Nanobody changes at the interface with an oxalate/formate antiporter protein

The target, oxalate/formate antiporter protein from Tetrahymena thermophila: MIQQIKKYNNLEEFKSSSLLSHQVLHIDLQESQMGDEDASGLGSALANCINLSNLTLDLSNNQIGDEGASGLGSALANCINLSNLTLYLQQKQFICFGL

The starting nanobody, numbered sequentially along its chain: QVQLVESGGGVVQPGRSLRLSCAASGSITSIDMMGWYRQAPGKQRELVASIIVGNGVTNYADSVKGRFTISRDNSKNTMYLQMNSLKPEDTAVYYCYAWIVIGRTPNRVTLKKYWGQGTQVTVSS

Structure prediction before any mutation:
Amino acid sequence: MIQQIKKYNNLEEFKSSSLLSHQVLHIDLQESQMGDEDASGLGSALANCINLSNLTLDLSNNQIGDEGASGLGSALANCINLSNLTLYLQQKQFICFGL
Amino acid sequence: QVQLVESGGGVVQPGRSLRLSCAASGSITSIDMMGWYRQAPGKQRELVASIIVGNGVTNYADSVKGRFTISRDNSKNTMYLQMNSLKPEDTAVYYCYAWIVIGRTPNRVTLKKYWGQGTQVTVSS
Repeated sequence: MIQQIKKYNNLEEFKSSSLLSHQVLHIDLQESQMGDEDASGLGSALANCINLSNLTLDLSNNQIGDEGASGLGSALANCINLSNLTLYLQQKQFICFGL
Repeated sequence: QVQLVESGGGVVQPGRSLRLSCAASGSITSIDMMGWYRQAPGKQRELVASIIVGNGVTNYADSVKGRFTISRDNSKNTMYLQMNSLKPEDTAVYYCYAWIVIGRTPNRVTLKKYWGQGTQVTVSS
């Protein structure tokens, strides 16, 4: 089976996609005016990507605070098969991984 | 590279306790998070517990809350899982894992998860 990179630049499109099918995922939501509620929705969708192994996630230049970042970290813990993670942030939101 | 070695598994009667250990060794830049998964026969792996190294925040699966405690030795790259009041449904192979930072710039971090070999826990009368 050949793994395909799935790419999204729209949060609602990603949330409505076939979440169980994603193995390698690139989500570019930079400059998307995201707040903590949007981060929560993203986290919920990622938690349902139970087959996800590789994630690149660009959230730079948004308005996600500590609660949104913490929720995303918690959601990524539910991605049991995830083994490679690249995060782009312009803020100290890396704190959810002790970064 | 990075090695994680579990120990402390075994066969015990219901209601008894076990303590698992996970030692991390090798070329480690920094450990970001550590935790435990388990996999029972014929089931998917499930998160049991995790701990964020930088701030000590823990998470637990609902099925183990109040019975299991994850902890870490601050002076070593070693993590523990204290499992009290064990039940037959806790029977599984327990894997430790660690998220390790493998790359960092001011606006990007790259992490890789490493897994141990697993240690068997069997709870039966």

All structures and binding effects here come from computer prediction, not laboratory measurement.

Step 1. The starting nanobody, the first template, takes two CDR3 changes: asparagine 107 to threonine and lysine 113 to glutamate. Asn107 pairs its backbone with target Leu89, while Lys113 hydrogen-bonds to the backbones of target Ile80, Leu82 and Ser83. How does this variant stack up against the template? Prediction: far behind it, with no reliable bound arrangement. Glutamate may be repelled by backbone oxygens that suit lysine, though either change could be responsible.

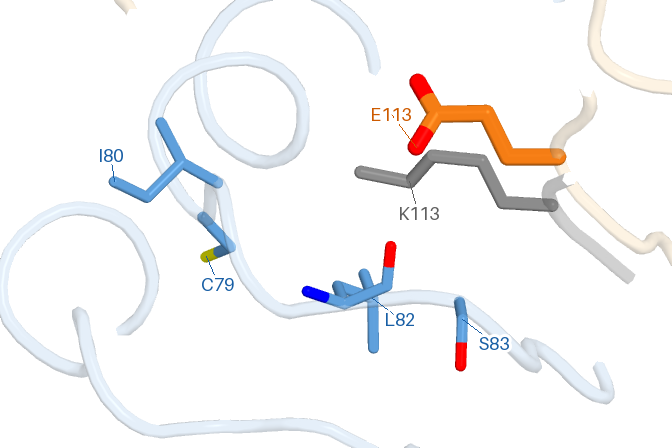
Lysine 113 (gray) to glutamate (orange), with target Cys79, Ile80, Leu82 and Ser83 (blue). Only one of the repeated predictions is pictured each time, with dashes for its possible hydrogen bonds; only those that persist from model to model count as bonds in the text.

Step 2. Do asparagine 59 to tyrosine and leucine 111 to threonine impair binding? Asn59 in CDR2 grazes target Ser74; Leu111 in CDR3 pairs backbones with target Leu85 and rests against it. Prediction: yes, severely. Tyr59 merely brushes target Asn78, and Thr111 keeps the backbone bond but loses the packing. Reduced hydrophobic contact is a plausible cause, although the changes are not separated.

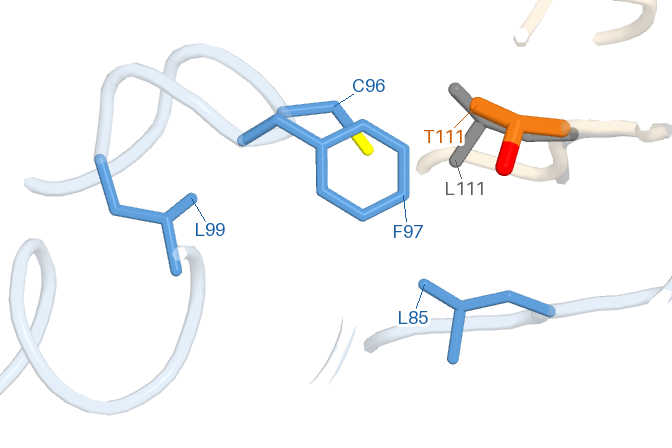
Leucine 111 to threonine, with target Leu85, Cys96, Phe97 and Leu99.

Step 3. Leucine 111 to proline alone alters that same partner of target Leu85. Does the variant gain or lose affinity? Prediction: it loses heavily, and no dependable complex emerges. Proline lacks a backbone NH, so it probably disrupts pairing with the target's strand.

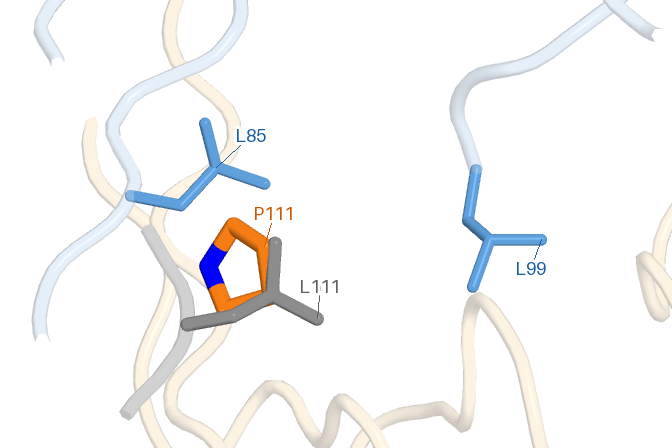
Leucine 111 to proline, with target Leu85 and Leu99.

Step 4. Next come aspartate 32 to valine and asparagine 107 to proline. Asp32 in CDR1 lies against target Phe97 and Leu99 and bonds to the Gly98 backbone; Asn107 pairs with target Leu89. Where does this variant stand against the template? Prediction: ahead, and it becomes the template. Val32 keeps the packing without the hydrogen bond, and Pro107 still pairs with Leu89. Binder Met33 gains contact with target Gly73, and binder Ile52 and Asn55 with target Ser70. Removing a charge from a hydrophobic patch may help, as may stiffening CDR3, but neither change can take the credit alone.

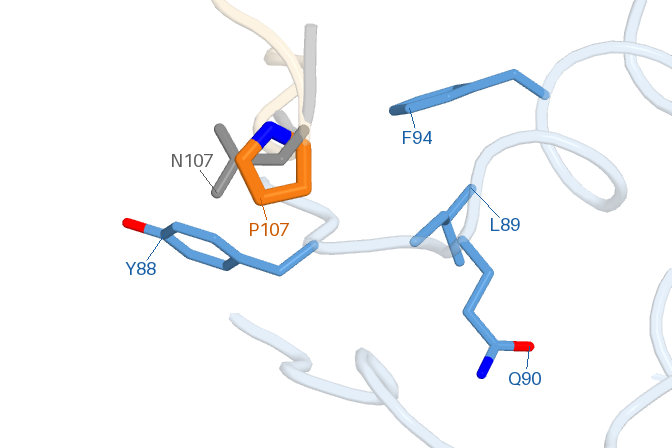
Asparagine 107 to proline, with target Tyr88, Leu89, Gln90 and Phe94.

Step 5. Is binding impaired by tryptophan 99 to methionine with lysine 112 to serine? In CDR3, Trp99 spans target Leu82 through Leu85, while Lys112 only skims target Ser83 and Asn84. Prediction: yes, badly, leaving no trustworthy binding mode. Losing the aromatic ring seems the likelier cause, given its broader contact, but Ser112 may contribute.

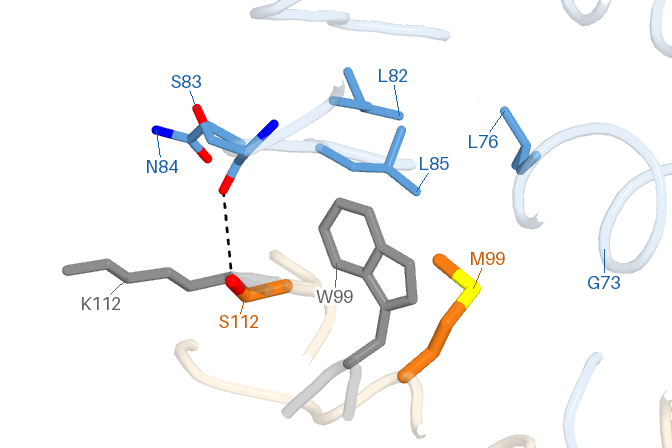
Tryptophan 99 to methionine and lysine 112 to serine, with target Gly73, Leu76 and Leu82 through Leu85.

Step 6. Lysine 113 to asparagine shortens a residue that now bonds to the backbones of target Cys79, Ile80, Leu82 and Ser83. Does affinity rise or fall? Prediction: it falls sharply. Asn113 holds Leu82 and Ser83 but misses Cys79 and Ile80, and binder Arg45 also leaves Ile80. Lysine's reach and positive charge probably suit the backbone oxygens just past the target's helix.

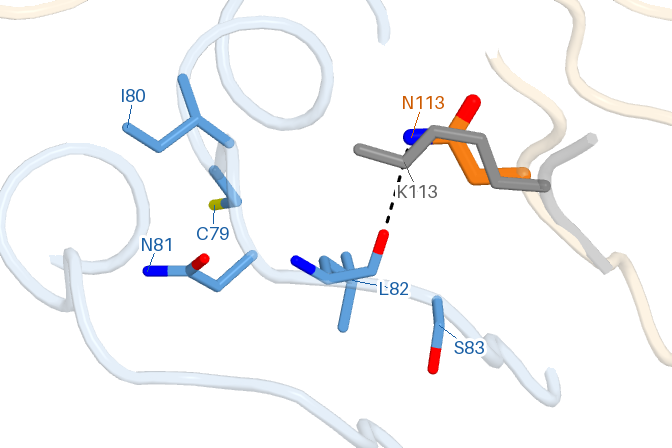
Lysine 113 to asparagine, with target Cys79 through Ser83.

Step 7. Tryptophan 99 to tyrosine puts a smaller ring where the binder covers target Leu82 through Leu85. How does it compare with the template? Prediction: roughly level, so Trp99 stays. Tyr99 packs only against Leu82, suggesting that an aromatic ring there is enough and the wider coverage is dispensable.

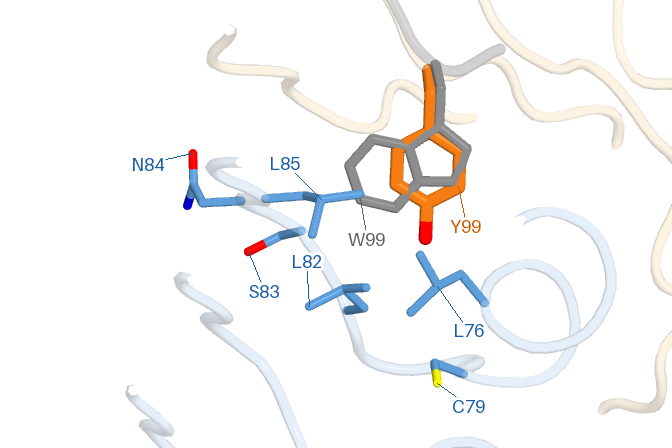
Tryptophan 99 to tyrosine, with target Leu76, Cys79 and Leu82 through Leu85.

Step 8. Does valine 109 to asparagine impair binding? Val109 in CDR3 pairs backbones with target Leu87 and nestles among target Leu87, Phe94 and Leu99. Prediction: yes, binding weakens. Asn109 keeps the backbone bond but no longer packs on Leu87, and binder Arg104 loses its hydrogen bond to target Leu99. A polar amide is probably a poor match for this greasy cluster.

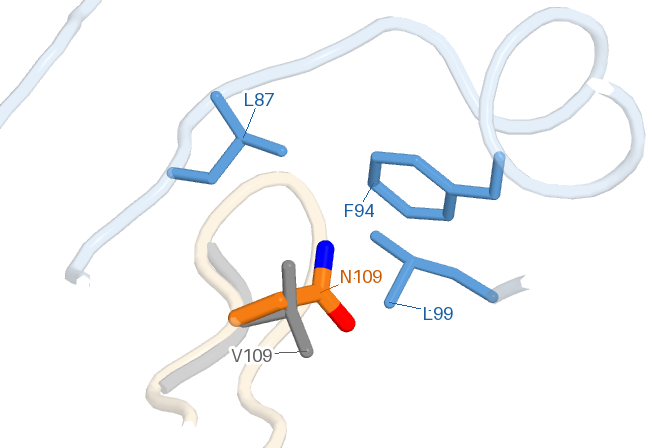
Valine 109 to asparagine, with target Leu87, Phe94 and Leu99.

Step 9. Valine 32 to phenylalanine enlarges the side chain facing target Phe97 and Leu99. Is affinity gained or lost? Prediction: gained, and this becomes the template. Phe32 keeps both partners. Binder Val57, Pro106 and Leu111 pick up target Ser70, Phe94 and Leu87 respectively, while binder Met33 leaves target Gly73 and binder Tyr37 loses a bond to target Ala77. The ring likely fills the hydrophobic patch more fully.

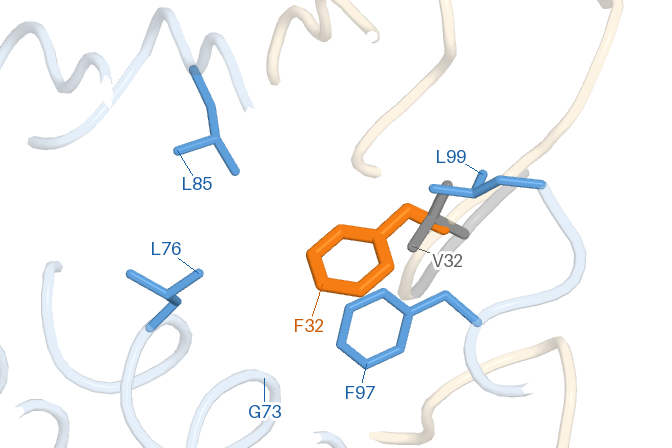
Valine 32 to phenylalanine, with target Gly73, Leu76, Leu85, Phe97 and Leu99.

Step 10. Phenylalanine 32 to tryptophan comes with leucine 111 to methionine. Phe32 touches target Phe97 and Leu99; Leu111 touches target Leu85 and Leu87. How does the pair stack up against the template? Prediction: about even, and neither is kept. Met111 preserves leucine's contacts. Trp32 packs against target Leu76, Leu85 and Leu99 and bonds to the Phe97 backbone, but binder Ile52 loses target Ser70, Gly73 and Phe97. Gains and losses may cancel.

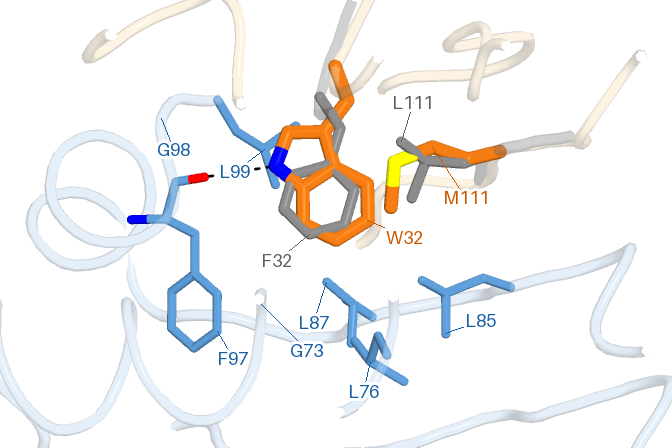
Phenylalanine 32 to tryptophan and leucine 111 to methionine, with target Leu76, Leu85, Leu87, Phe97 and Leu99.

Step 11. Does lysine 113 to isoleucine hurt binding? Lys113 bonds to the backbones of target Ile80, Leu82 and Ser83. Prediction: yes, greatly. Ile113 retains only the pairing and packing with Ser83. Its side chain cannot donate hydrogen bonds, which supports the inference that this loop wants lysine's charged tip.

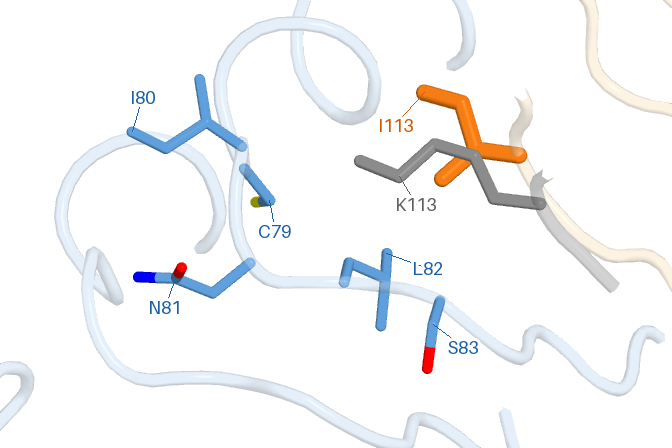
Lysine 113 to isoleucine, with target Cys79 through Ser83.

Step 12. Valine 109 to proline places a ring at the position touching target Leu87, Phe94 and Leu99. Does the variant gain or lose affinity? Prediction: it loses a great deal. Pro109 keeps a backbone bond to Leu87 but lets go of Leu99. Binder Pro106 and Pro107 also lose target Phe94 and Leu89, suggesting that the constrained backbone distorts this stretch of CDR3.

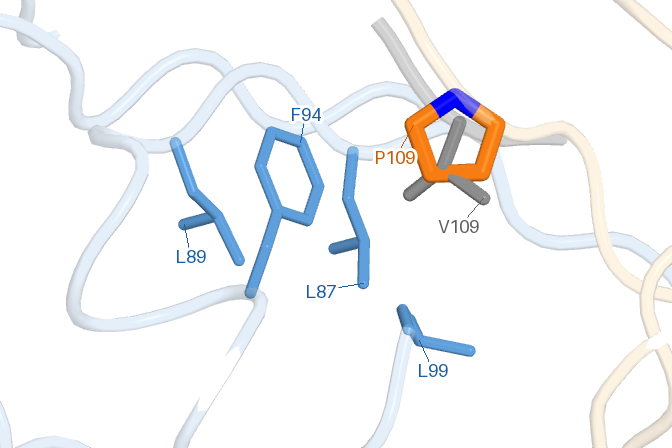
Valine 109 to proline, with target Leu87, Leu89, Phe94 and Leu99.

Step 13. Valine 109 to glycine removes the side chain from the same hydrophobic cluster. Where does this leave the variant? Prediction: far behind the template. Only the backbone bond to target Leu87 survives at this position, and binder Arg104, Pro106 and Pro107 lose interactions too. Valine probably both fills the cluster and steadies the loop.

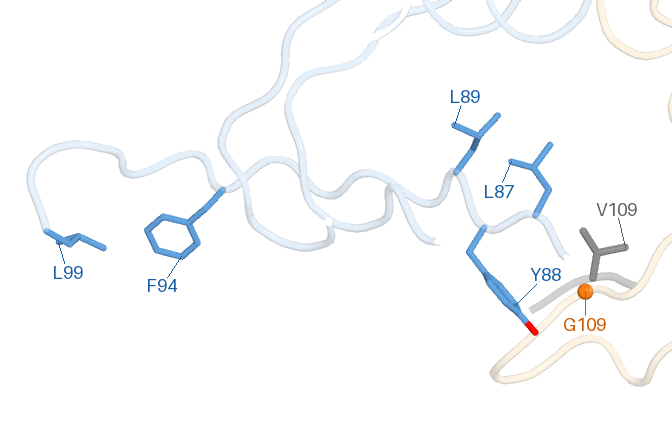
Valine 109 to glycine, with target Leu87, Tyr88, Leu89, Phe94 and Leu99.

Step 14. Do phenylalanine 32 to serine and arginine 104 to tyrosine impair binding? Phe32 lies against target Phe97 and Leu99; Arg104 in CDR3 touches target Phe94 and Leu99 and bonds to the latter's backbone. Prediction: yes, binding is weaker. Ser32 trades its packing for a bond to the Phe97 backbone, and Tyr104 keeps only Phe94. Both release Leu99, so either could explain the decline.

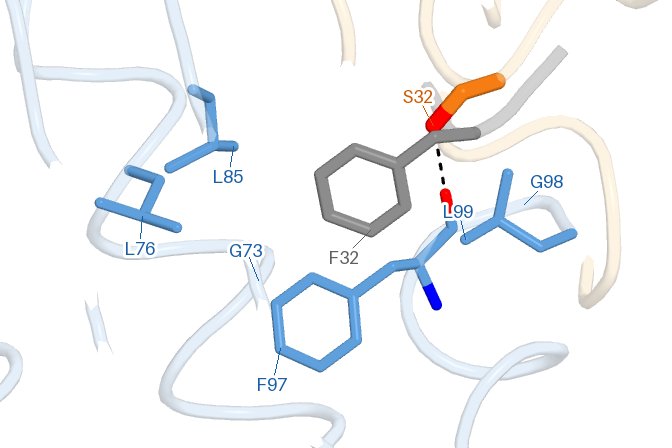
Phenylalanine 32 to serine, with target Gly73, Leu76, Leu85, Phe97, Gly98 and Leu99.

Step 15. Isoleucine 52 to tyrosine is combined with tryptophan 99 to tyrosine. Ile52 in CDR2 contacts target Ser70, Gly73 and Phe97; Trp99 covers target Leu82 through Leu85. Does affinity go up or down? Prediction: far down. Tyr52 loses Phe97, and binder Val57 and Asn59 slip off the target's helix. Tyr99 touches Leu82 and bonds to the target Leu76 backbone. Since Tyr99 was tolerated on an earlier template, suspicion falls on Tyr52, perhaps too bulky against the helix.

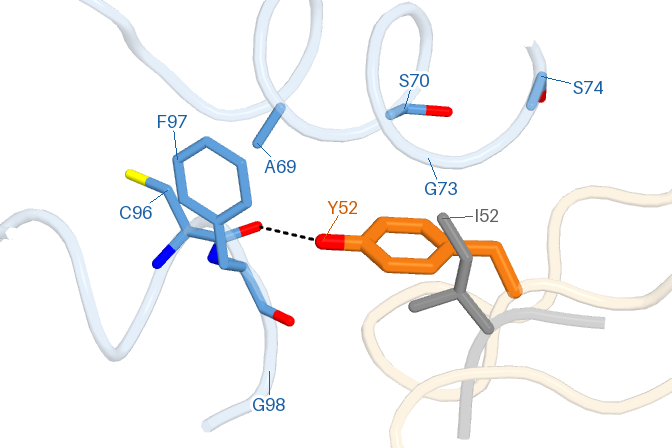
Isoleucine 52 to tyrosine, with target Ser70, Gly73, Ser74 and Phe97.

Step 16. Phenylalanine 32 to tryptophan, beside target Phe97 and Leu99, is now joined by proline 107 to asparagine, opposite target Leu89. How does this variant measure up to the template? Prediction: roughly level, so the template stands. Trp32 again reaches target Leu76 and Leu85 while binder Ile52 loses its contacts, and Asn107 maintains the backbone bond. Proline therefore seems optional at 107.

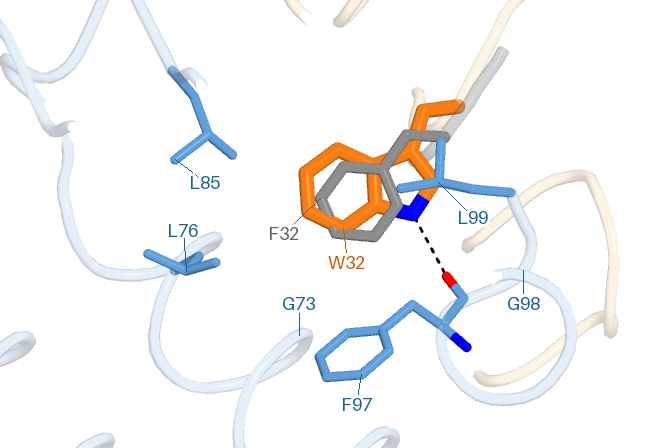
Phenylalanine 32 to tryptophan, with target Gly73, Leu76, Leu85, Phe97, Gly98 and Leu99.

Step 17. Is binding impaired by proline 107 to methionine with leucine 111 to tyrosine? Pro107 pairs with target Leu89, and Leu111 sits against target Leu85 and Leu87. Prediction: yes, severely. Met107 loses the backbone bond. Tyr111 keeps its partners and reaches target Leu99, which binder Phe32 relinquishes. Crowding by tyrosine or loosened pairing at 107 could be responsible.

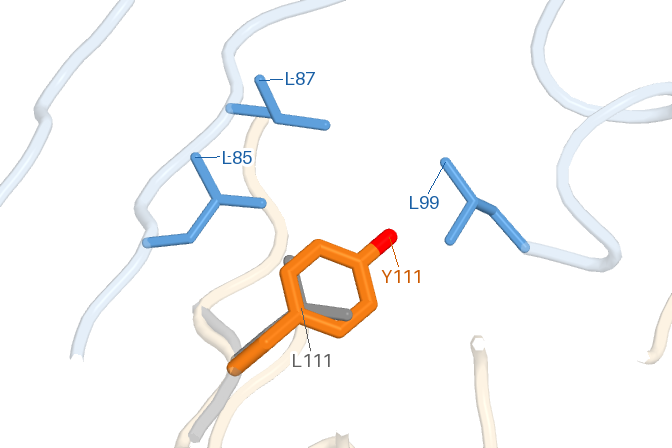
Leucine 111 to tyrosine, with target Leu85, Leu87 and Leu99.

Step 18. Leucine 111 to methionine is made alone, facing target Leu85 and Leu87. Does it gain or lose affinity? Prediction: neither, and Leu111 stays. Met111 reproduces the packing and the backbone bond, presumably because it is similarly sized and hydrophobic.

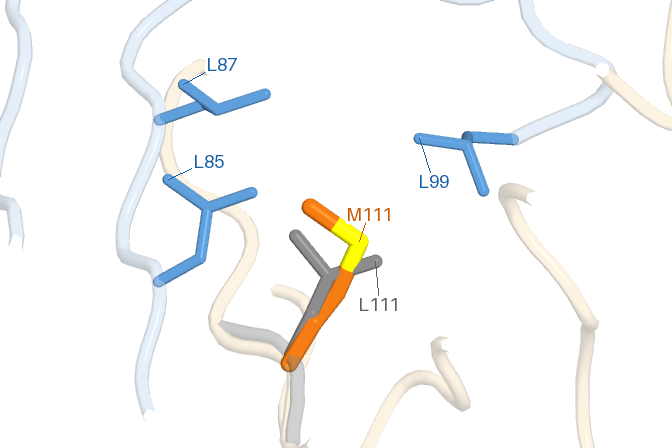
Leucine 111 to methionine, with target Leu85, Leu87 and Leu99.

Step 19. Serine 30 to arginine lengthens a CDR1 residue that just brushes target Gly98 and Leu99. How does it stack up against the template? Prediction: about level, so it is not adopted. Arg30 leans on Leu99, and binder Tyr37 regains its bond to target Ala77. The contacts do not explain why these additions bring no benefit.

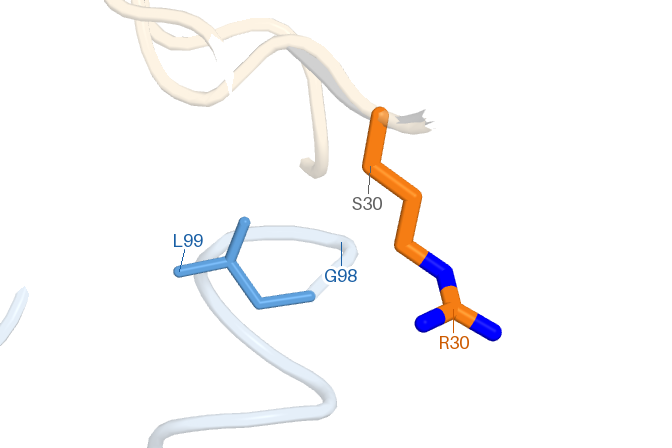
Serine 30 to arginine, with target Gly98 and Leu99.

The best design comes from step 9 and differs from the start by aspartate 32 to phenylalanine and asparagine 107 to proline. It is predicted to bind far better than the starting nanobody, with a confidently modelled interface.

Its sequence: QVQLVESGGGVVQPGRSLRLSCAASGSITSIFMMGWYRQAPGKQRELVASIIVGNGVTNYADSVKGRFTISRDNSKNTMYLQMNSLKPEDTAVYYCYAWIVIGRTPPRVTLKKYWGQGTQVTVSS

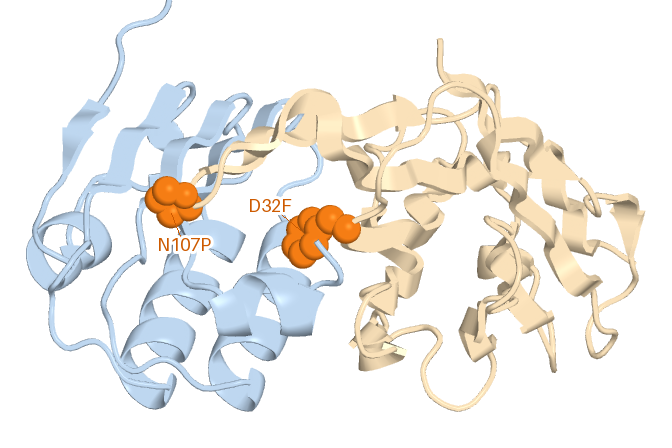
The final complex, with the target pale blue, the binder pale orange and the changed side chains as orange spheres.

For this target, the predictions favor a CDR3 whose backbone at 107, 109, 111 and 113 pairs with target Leu89, Leu87, Leu85 and Ser83. Along it they favor proline or asparagine at 107, valine at 109 for the hydrophobic cluster, leucine or methionine at 111, and lysine at 113 for the loop's backbone oxygens. They also favor phenylalanine or tryptophan at 32 against target Phe97 and Leu99, and tryptophan or tyrosine at 99 against target Leu82.

They argue against proline at 109 or 111, glycine or asparagine at 109, and giving up lysine at 113. With less certainty, because the changes came in pairs, they discourage polar residues at 32, tyrosine at 52, methionine at 99, replacing Arg104, and threonine or tyrosine at 111.